# Reading an antibody interface with restriction endonuclease subunit S

The starting design is an antibody Fv, a paired heavy-chain and light-chain variable domain, with no well-defined position on its target, subunit S of a bacterial restriction endonuclease. Every structure and outcome here is computed, and none has been confirmed by experiment.

Target sequence: MSFNWPEFSIDELKAPTKGAIAMGPFGSRIKAENFVDSGVPVLKGGNLHGAYINDSDCDFLTEEKAEELKSSVVYEGDIVITHRGTIGQVSIVSDESKYPRYVVSQSQLKISLDKTKVNPYYVNYYLRSRLGQYQLLSFASQVGVPAIAKASTSVKQIRVPCPPLSEL

Starting design: VH: QVQLKESGPDLVQPSQTLSLTCTVSGFSLTGYEDHWVRQPPGKGLEWVGTLFSEGDTDYNSALKSRLSISRDTSKNQVFLKLSSLETEDTAMYYCTRFVLGKLKPSYTIYWGQGTSVTVSS VL: DIQMTQTTSSLSASLGDRVTFSCRASQDIMAEVNWYQQKPDGTVKLLIFYANNLASGVPSRFSGSGSGTDYSLTIANLEQEDFATYFCQQDLIDSSTFGSGTKLEIK

Predicted starting complex, target first:
């Protein structure tokens, strides 16, 4: 069923900051010695099974490494998707999250939205819906593992029907 | 059909600023990126930088301190500014536009014909 | 940055031949590789995107393959217009890089 609300692309709804849409760091930027027992948690595919991130069992990076990777850092209200492997995963960093920030891994992509334009929880819900998933997975390809080709650019094209007056 | 044409001076002096314009004609869609690529004489292609549709940029680390890429959407133009020119900046400069297709993973990258720039005292 | 290596700078071949170009990435680029043809007059066009997808208008005698760090472009039944220089490009991260190119020359 199509929505009667005006539609906006993710490109139009993203935060006005540089790197609002960004993939996790390239694998060579994180080495085994950068993992520590406590620090800045890492979000991987295993953390993205539900609508909200699951941070009960995370690997951690040093504070110094997380600062080097600041373009891949997510905060409350940011949406995280998987662009390689289990494509279709979409989870939001909620106000119930245990940590103030997370680093997304190489197979993940962050979406930071402009909260003056849209409720991020609504966009998270929409991207998990049948119509949102259809758009997200329309760019899927498989050379080896399933993947969204040109993930950052493809995600920007997704159109979201946005109620002008409703938070939900 | 999208077409790109680079224009600007063909001869500039060291320490000056190179200013190039890429004029884009034809249909443009959301989900596109504009790039500058250069090729020094007798050498391969070197990525210079990217300007995303939302205005964000990413620059070749070797050029980043001297490089600015911007756009005038009303004129369908993309600009390259490279300051503190060196003779090693002599190259053919190309602009390109990446455009994402509508069905299954498909995309097109349009290339301009290139414009030759010589940096010489 | 990710380095793209094309170790062969030139190849010689005859009309009708089959040739294969190789490209190696310094690390796994997850099939985010494009192949380009540059004609002697400097014109460049996309041949293959995302490792093995044929770009629009490109003849079916062109094909791409590979995964991980190793990728290839193959041209079957070489024609006169195929004598050009071929570049690979990684497109996984924003700071894109090209291989040094392989020139295909007529034998």
């Amino acid at each position: 069923m199509s929505f009667n609300w005006p539609e906006f692309s993710i490109d139009e709804l993203k935060a006005p900051t540089k790197g609002a849409i960004a993939m996790g760091p390239f694998g060579s930027r994180i080495k085994a010695e950068n993992f520590v027992d406590s620090g800045v948690p890492v979000l991987k595919g295993g953390n993205l099974h539900g609508a909200y991130i699951n941070d009960s069992d995370c690997d951690f990076l040093t504070e110094e490494k997380a600062e080097e990777l600041k373009s891949s850092v997510v905060y409350e209200g940011d949406i995280v998707i998987t662009h390689r492997g289990t494509i279709g995963q979409v989870s939001i960093v909620s106000d119930e999250s245990k940590y103030p920030r997370y680093v997304v891994s190489q197979s993940q992509l962050k979406i930071s939205l402009d909260k003056t334009k849209v409720n991020p929880y609504y966009v998270n819900y929409y991207l998990r819906s049948r119509l949102g998933q259809y758009q997200l997975l329309s760019f899927a390809s498989q050379v080896g593992v399933p993947a969204i080709a040109k993930a950052s650019t493809s995600v920007k094209q997704i159109r979201v029907p946005c109620p002008p007056l409703s938070e939900l | 059909q999208v077409q790109l044409k680079e224009s600007g001076p063909d001869l500039v002096q060291p320490s000056q600023t190179l200013s190039l314009t890429c004029t884009v004609s034809g249909f443009s869609l959301t989900g596109y990126e504009d790039h500058w690529v250069r090729q020094p004489p007798g050498k391969g292609l070197e990525w210079v930088g990217t300007l995303f549709s939302e205005g964000d940029t990413d620059y070749n680390s070797a050029l980043k301190s001297r490089l600015s890429i911007s756009r005038d959407t009303s004129k369908n133009q993309v600009f390259l500014k490279l300051s503190s020119l060196e003779t090693e900046d002599t190259a053919m400069y190309y602009c390109t536009r990446f455009v994402l297709g509508k069905l299954k993973p498909s995309y097109t990258i349009y290339w301009g014909q290139g414009t030759s720039v010589t940096v010489s005292s | 940055d990710i380095q793209m290596t094309q170790t062969t700078s030139s190849l010689s071949a005859s009309l009708g031949d089959r040739v294969t170009f190789s490209c190696r990435a310094s690390q796994d680029i997850m099939a985010e590789v494009n192949w380009y043809q540059q004609k002697p007059d400097g014109t460049v066009k996309l041949l293959i995107f995302y490792a093995n997808n044929l770009a629009s208008g490109v003849p079916s005698r062109f094909s791409g393959s590979g995964s991980g760090t190793d990728y290839s472009l193959t041209i079957a039944n070489l024609e006169q217009e195929d004598f050009a220089t071929y570049f690979c490009q990684q497109d996984l991260i924003d700071s894109s890089t090209f291989g040094s190119g392989t020139k295909l020359e007529i034998k």

Residues are numbered sequentially along each chain, not by an antibody scheme.

## Trial 1: heavy-chain F98→L

What happens when leucine replaces an aromatic ring in CDR-H3?

Prediction: The substitution is predicted to stabilize the complex and is carried forward. The antibody now takes a defined position, with heavy-chain L98 against target loop residue K150. A smaller, flexible hydrophobe may fit better along the lysine's hydrocarbon stem, though there are no reliable phenylalanine contacts to compare.

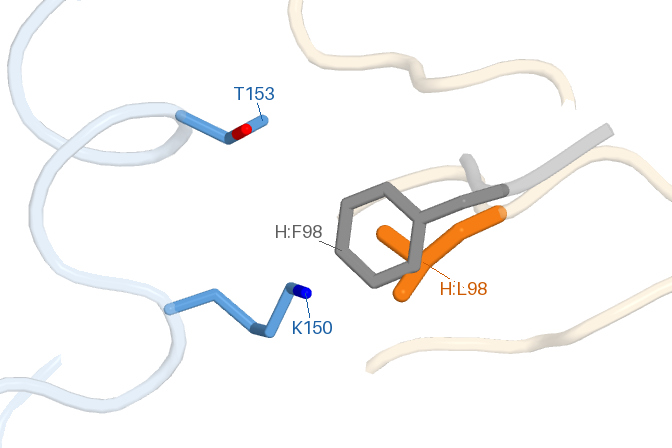
Heavy-chain F98→L, with the old side chain in gray, the new one in orange, and target K150 and T153 in blue. Dashes in these pictures mark polar contacts in a single prediction; the text counts only contacts that most of the models share.

## Trial 2: light-chain M30→F

How does a ring fare in place of methionine in CDR-L1?

Prediction: Modelled binding is far weaker than for the best design so far. Light-chain M30 rests against target R84 and Q106, and with phenylalanine the antibody's placement becomes uncertain. A rigid ring may be harder to accommodate than methionine in these particular surroundings.

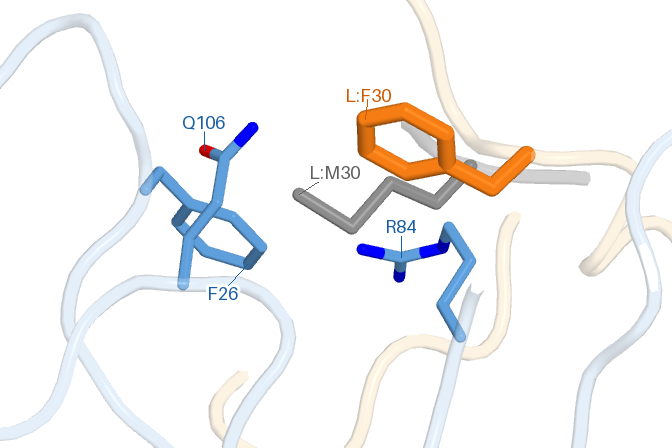
Light-chain M30→F with target F26, R84 and Q106.

## Trial 3: heavy-chain E33→P and L100→N

What follows from proline in CDR-H1 and asparagine in CDR-H3?

Prediction: The pair badly underperforms in silico. Heavy-chain E33 forms a salt bridge with target K150 and a hydrogen bond to T153, while heavy-chain L100 lies against target helix residues T153, S154 and Q157. The variant has no reliable placement. Losing either the charge or the hydrophobic surface could account for that.

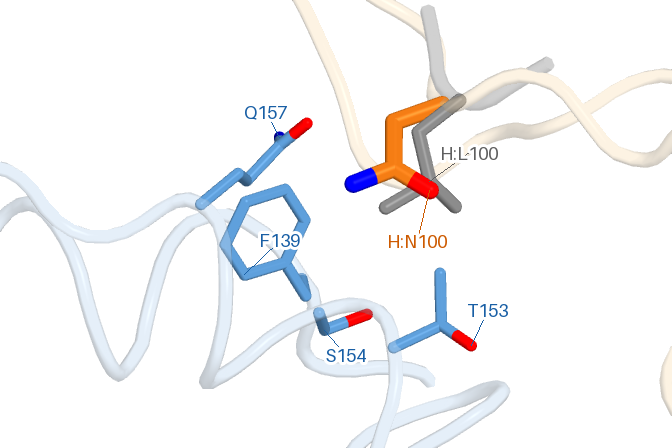
Heavy-chain L100→N, overlaid on the earlier pose, with target F139, T153, S154 and Q157.

## Trial 4: light-chain M30→F and N52→Q

What if the CDR-L1 phenylalanine comes with a longer amide in CDR-L2?

Prediction: Predicted binding is much weaker. Light-chain N52 only grazes target Q142 and V143, whereas light-chain M30 sits against target R84 and Q106. As with phenylalanine alone, no clear complex emerges, so glutamine offers no rescue.

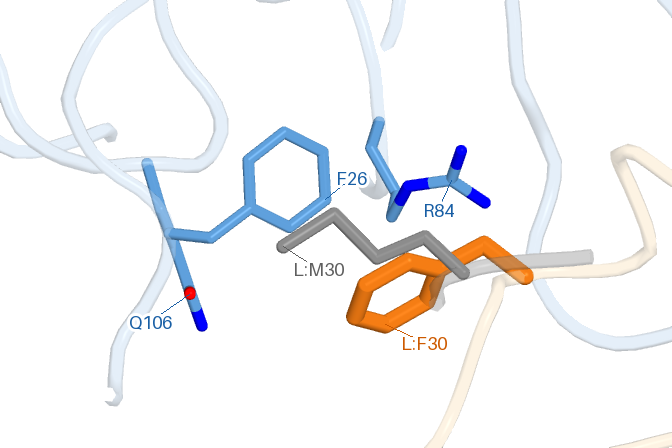
Light-chain M30→F beside target F26, R84 and Q106.

## Trial 5: heavy-chain E33→A and Y107→R, light-chain A31→V

How do alanine in CDR-H1, arginine in CDR-H3 and valine in CDR-L1 combine?

Prediction: They are predicted to destabilize the complex severely. Beforehand, heavy-chain E33 and Y107 both engage target K150, and light-chain A31 meets target V143. Afterwards the orientation is unresolved. Removing an acid and adding a positive charge beside a lysine is plausibly unfavorable, but the three effects cannot be separated.

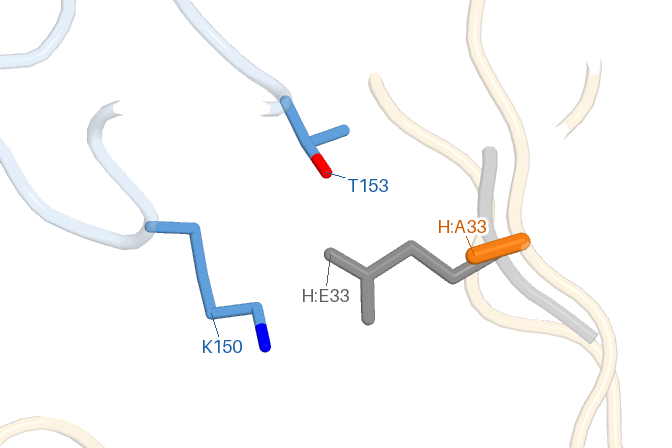
Heavy-chain E33→A, overlaid on the earlier pose, with target K150 and T153.

## Trial 6: heavy-chain F52→S, light-chain M30→G

What does shrinking a residue in both CDR-H2 and CDR-L1 do?

Prediction: It is predicted to be strongly deleterious. Heavy-chain F52 only brushes target T153 and K156, but glycine removes the whole light-chain side chain that meets target R84 and Q106. Lost packing or a looser loop may explain why the variant finds no settled position.

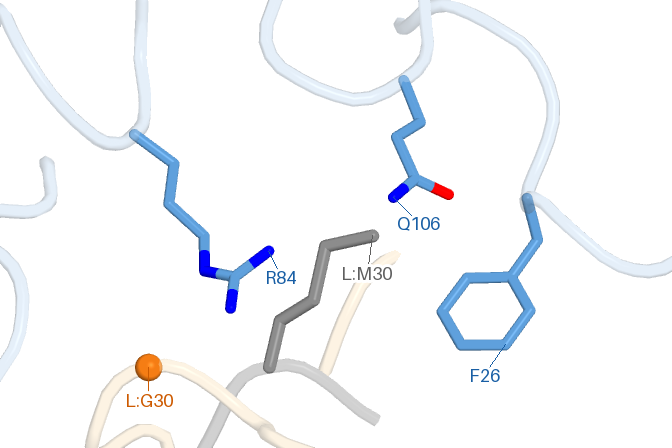
Light-chain M30→G with target F26, R84 and Q106.

## Trial 7: heavy-chain L100→F

How does CDR-H3 respond to a larger hydrophobe here?

Prediction: Computed binding is weaker, so leucine stays. Its contacts with target T153, S154 and Q157 give way to an uncertain placement. Since both side chains are nonpolar, size or shape probably matters against this helix.

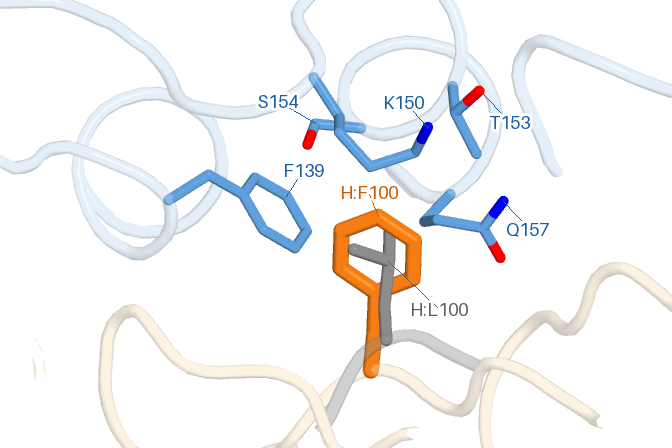
Heavy-chain L100→F with target F139, K150, T153, S154 and Q157.

## Trial 8: heavy-chain Y32→Q and Y107→E, light-chain E32→F

What happens when CDR-H1 and CDR-H3 each give up a ring and CDR-L1 gains one?

Prediction: The variant underperforms in silico by a wide margin. Heavy-chain Y107 leans on target K150. More lightly, heavy-chain Y32 touches target T153, and light-chain E32 touches target I148 and K150. With the substitutions, no dependable arrangement remains. A new acid near the lysine evidently does not suffice in this combination.

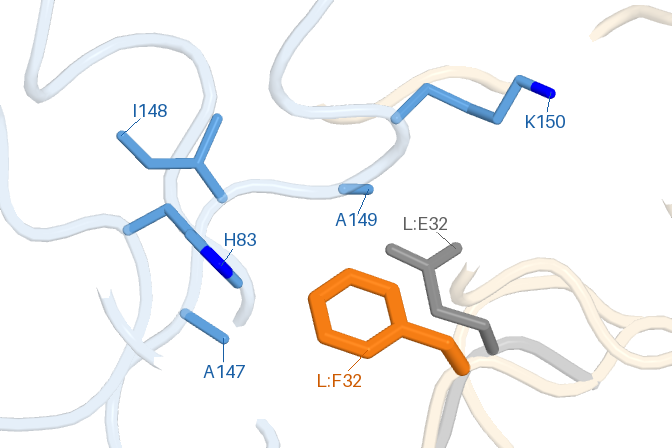
Light-chain E32→F with target H83, A147, I148, A149 and K150.

## Trial 9: heavy-chain S53→Y and K104→N

What should we expect from more bulk in CDR-H2 and one less charge in CDR-H3?

Prediction: Predicted binding is far weaker. Heavy-chain S53 hydrogen-bonds to target D11, and heavy-chain K104 lies along target S138 and F139. The variant cannot be placed reliably. Tyrosine may hold its hydroxyl too far out to replace serine, and asparagine lacks lysine's reach.

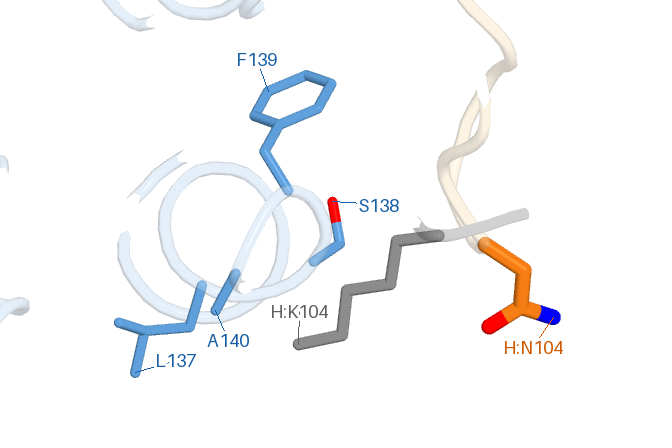
Heavy-chain K104→N with target L137, S138, F139 and A140.

## Trial 10: heavy-chain G31→R and Y32→W, light-chain A51→D

How do two larger CDR-H1 residues fare alongside an acid in CDR-L2?

Prediction: Together they are predicted to be highly deleterious. Both original heavy-chain residues skim target T153, the glycine also nears target Q157, and light-chain A51 nestles against target V143. The defined pose is lost, perhaps through crowding at the helix or a charge placed against nonpolar valine.

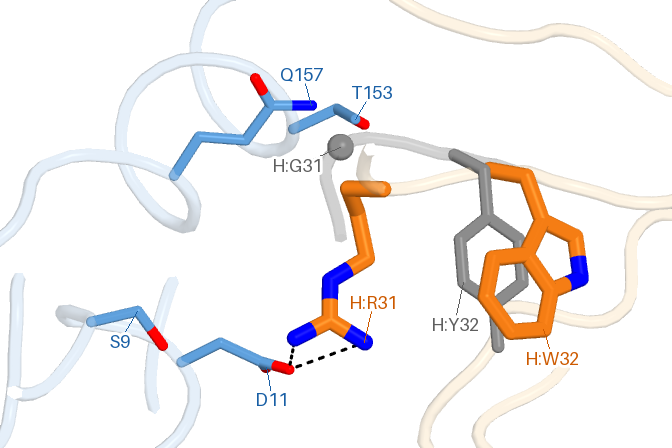
Heavy-chain G31→R and Y32→W with target S9, D11, T153 and Q157.

## Trial 11: heavy-chain T30→Q

What does a longer polar side chain do in CDR-H1?

Prediction: The substitution is predicted to be roughly neutral and is not kept. Threonine and glutamine each make only glancing contact with target Q157, suggesting an edge position with room for either.

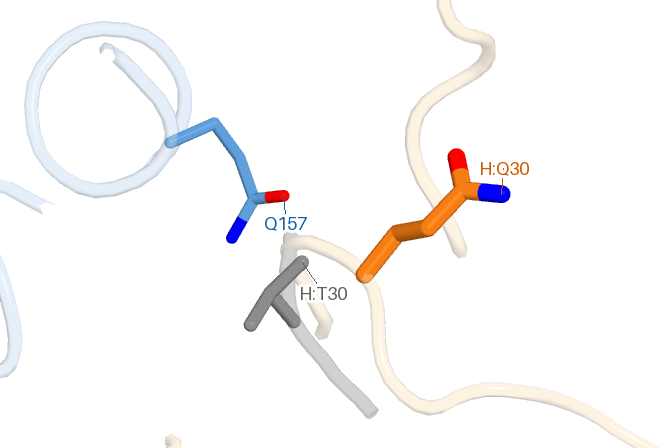
Heavy-chain T30→Q with target Q157.

## Trial 12: light-chain D91→Y

What happens when tyrosine replaces an acid in CDR-L3?

Prediction: This is predicted to destabilize the complex greatly. Light-chain D91 forms a salt bridge with target K150, which tyrosine cannot reproduce, and the variant has no clear orientation. This lone substitution points to the charge pair as important, although added bulk may contribute.

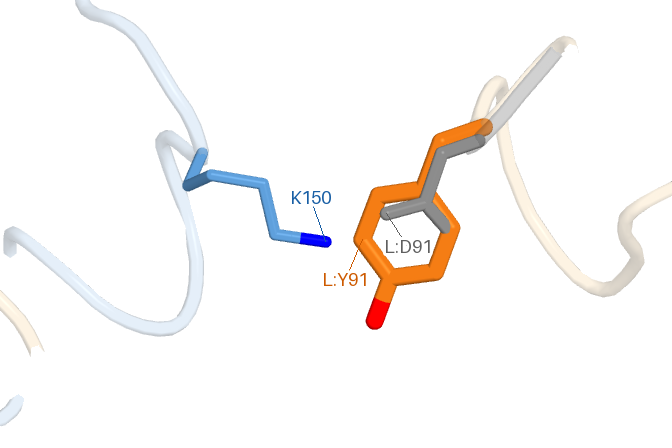
Light-chain D91→Y, overlaid on the earlier pose, with target K150.

## Trial 13: heavy-chain G31→N and L100→S

How do small polar residues serve in CDR-H1 and CDR-H3?

Prediction: Modelled binding is much weaker. Heavy-chain G31 lightly touches the target helix at T153 and Q157, where heavy-chain L100 makes fuller contact. The variant's position is uncertain. Serine may cover the helix poorly, but the asparagine could also be responsible.

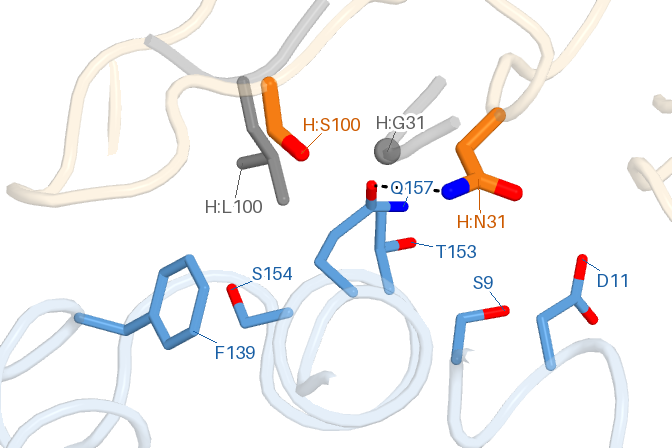
Heavy-chain L100→S and G31→N with target S9, D11, F139, T153, S154 and Q157.

## Trial 14: heavy-chain E54→D and L100→I

What comes of a shorter acid in CDR-H2 and a leucine isomer in CDR-H3?

Prediction: The pair outperforms the best design so far in silico, and both substitutions are carried forward. Heavy-chain D54 keeps glutamate's salt bridge to target K156 and adds one to K14, while still lying near the like-charged target D11. Heavy-chain I100 retains target T153 and Q157 and exchanges S154 for F139. Better charge pairing, the new hydrophobic contact, or both may supply the gain.

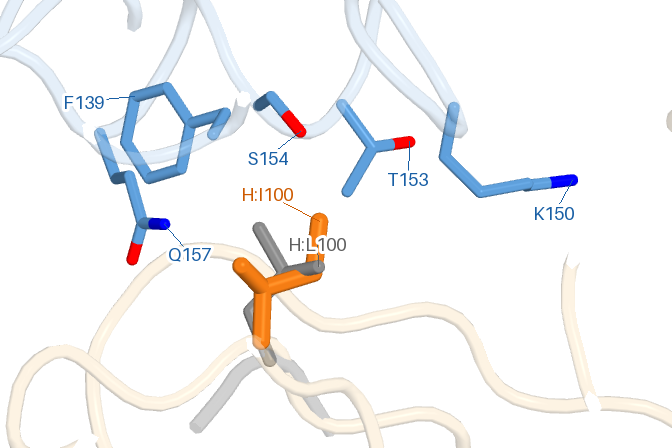
Heavy-chain L100→I with target F139, K150, T153, S154 and Q157.

## Trial 15: heavy-chain G31→N, light-chain M30→F

How do asparagine in CDR-H1 and phenylalanine in CDR-L1 behave on this updated background?

Prediction: Computed binding is far weaker. In the best design so far, light-chain M30 contacts target F26, R84 and Q106, with a backbone hydrogen bond to R84, and heavy-chain G31 grazes target T153 and Q157. The variant lacks a trustworthy pose, and either substitution could be the cause.

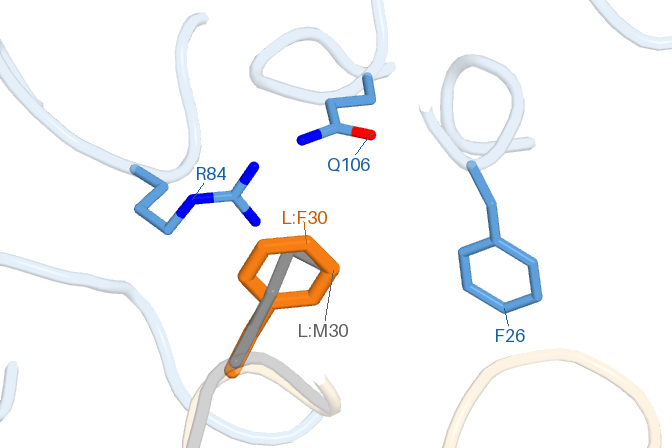
Light-chain M30→F near target F26, R84 and Q106.

## Trial 16: heavy-chain P105→L, light-chain I29→V and M30→F

What if that phenylalanine has a smaller CDR-L1 neighbor, and leucine replaces a CDR-H3 proline?

Prediction: Predicted binding is stronger, and all three substitutions are kept. Heavy-chain P105 has no consistent target contact, whereas leucine reaches target F139, S141 and A149. Light-chain V29 gives up isoleucine's faint touch on target F26. Light-chain F30 lies against target F26 and R84, without methionine's Q106 contact or the backbone hydrogen bond.

Elsewhere, heavy-chain D56 gains a hydrogen bond to the backbone of target G19, and heavy-chain I100 loses its packing against target Q157. The contacts do not establish why phenylalanine is now tolerated. Valine may make room for it, or the new leucine may offset its cost.

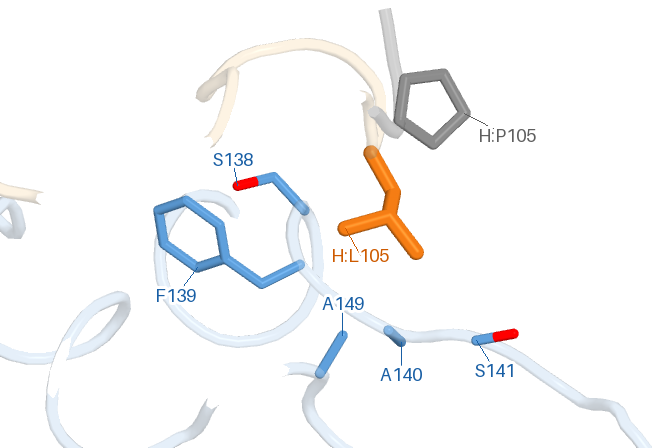
Heavy-chain P105→L with target S138, F139, A140, S141 and A149.

## The resulting design

The overall best design carries heavy-chain E54→D, F98→L, L100→I and P105→L, with light-chain I29→V and M30→F. Its predicted binding is far stronger than that of the starting design, and its interface is modelled with confidence.

Final design: VH: QVQLKESGPDLVQPSQTLSLTCTVSGFSLTGYEDHWVRQPPGKGLEWVGTLFSDGDTDYNSALKSRLSISRDTSKNQVFLKLSSLETEDTAMYYCTRLVIGKLKLSYTIYWGQGTSVTVSS VL: DIQMTQTTSSLSASLGDRVTFSCRASQDVFAEVNWYQQKPDGTVKLLIFYANNLASGVPSRFSGSGSGTDYSLTIANLEQEDFATYFCQQDLIDSSTFGSGTKLEIK

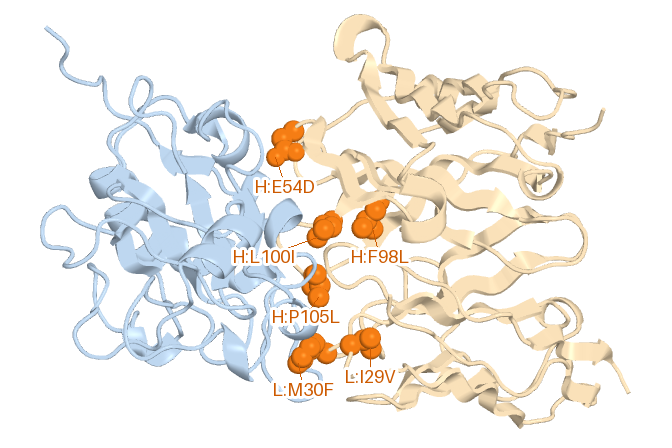
The whole final complex, with the target in pale blue, the binder in pale orange, and side chains that differ from the start as orange spheres.

## What does this target want from a binder?

The predictions favor surrounding target K150 with acids for its charge and nonpolar surface for its stem. Heavy-chain E33 and light-chain D91 provide the salt bridges, while heavy-chain L98, I100 and Y107 provide packing. Aliphatic residues are preferred to phenylalanine at heavy-chain positions 98 and 100.

Nearby, the favored design covers target F139, S141, V143 and A149 with heavy-chain L105 and light-chain A31, Y50 and A51. Hydrophobic light-chain F30 and L92 meet target F26, and light-chain I93 meets target M23. CDR-H2 contributes short polar side chains: heavy-chain S53 for target D11, heavy-chain D54 for target K14 and K156, and heavy-chain D56 for the target G19 backbone.

The predictions argue against removing the acids that pair with target K150. Less certainly, because these substitutions come only in combinations, they disfavor polar residues at heavy-chain position 100, charges at heavy-chain 107 or light-chain 51, and larger residues at heavy-chain 31 or 53. Light-chain F30 is favored only in the company of light-chain V29 and heavy-chain L105, so those three are best treated as a set.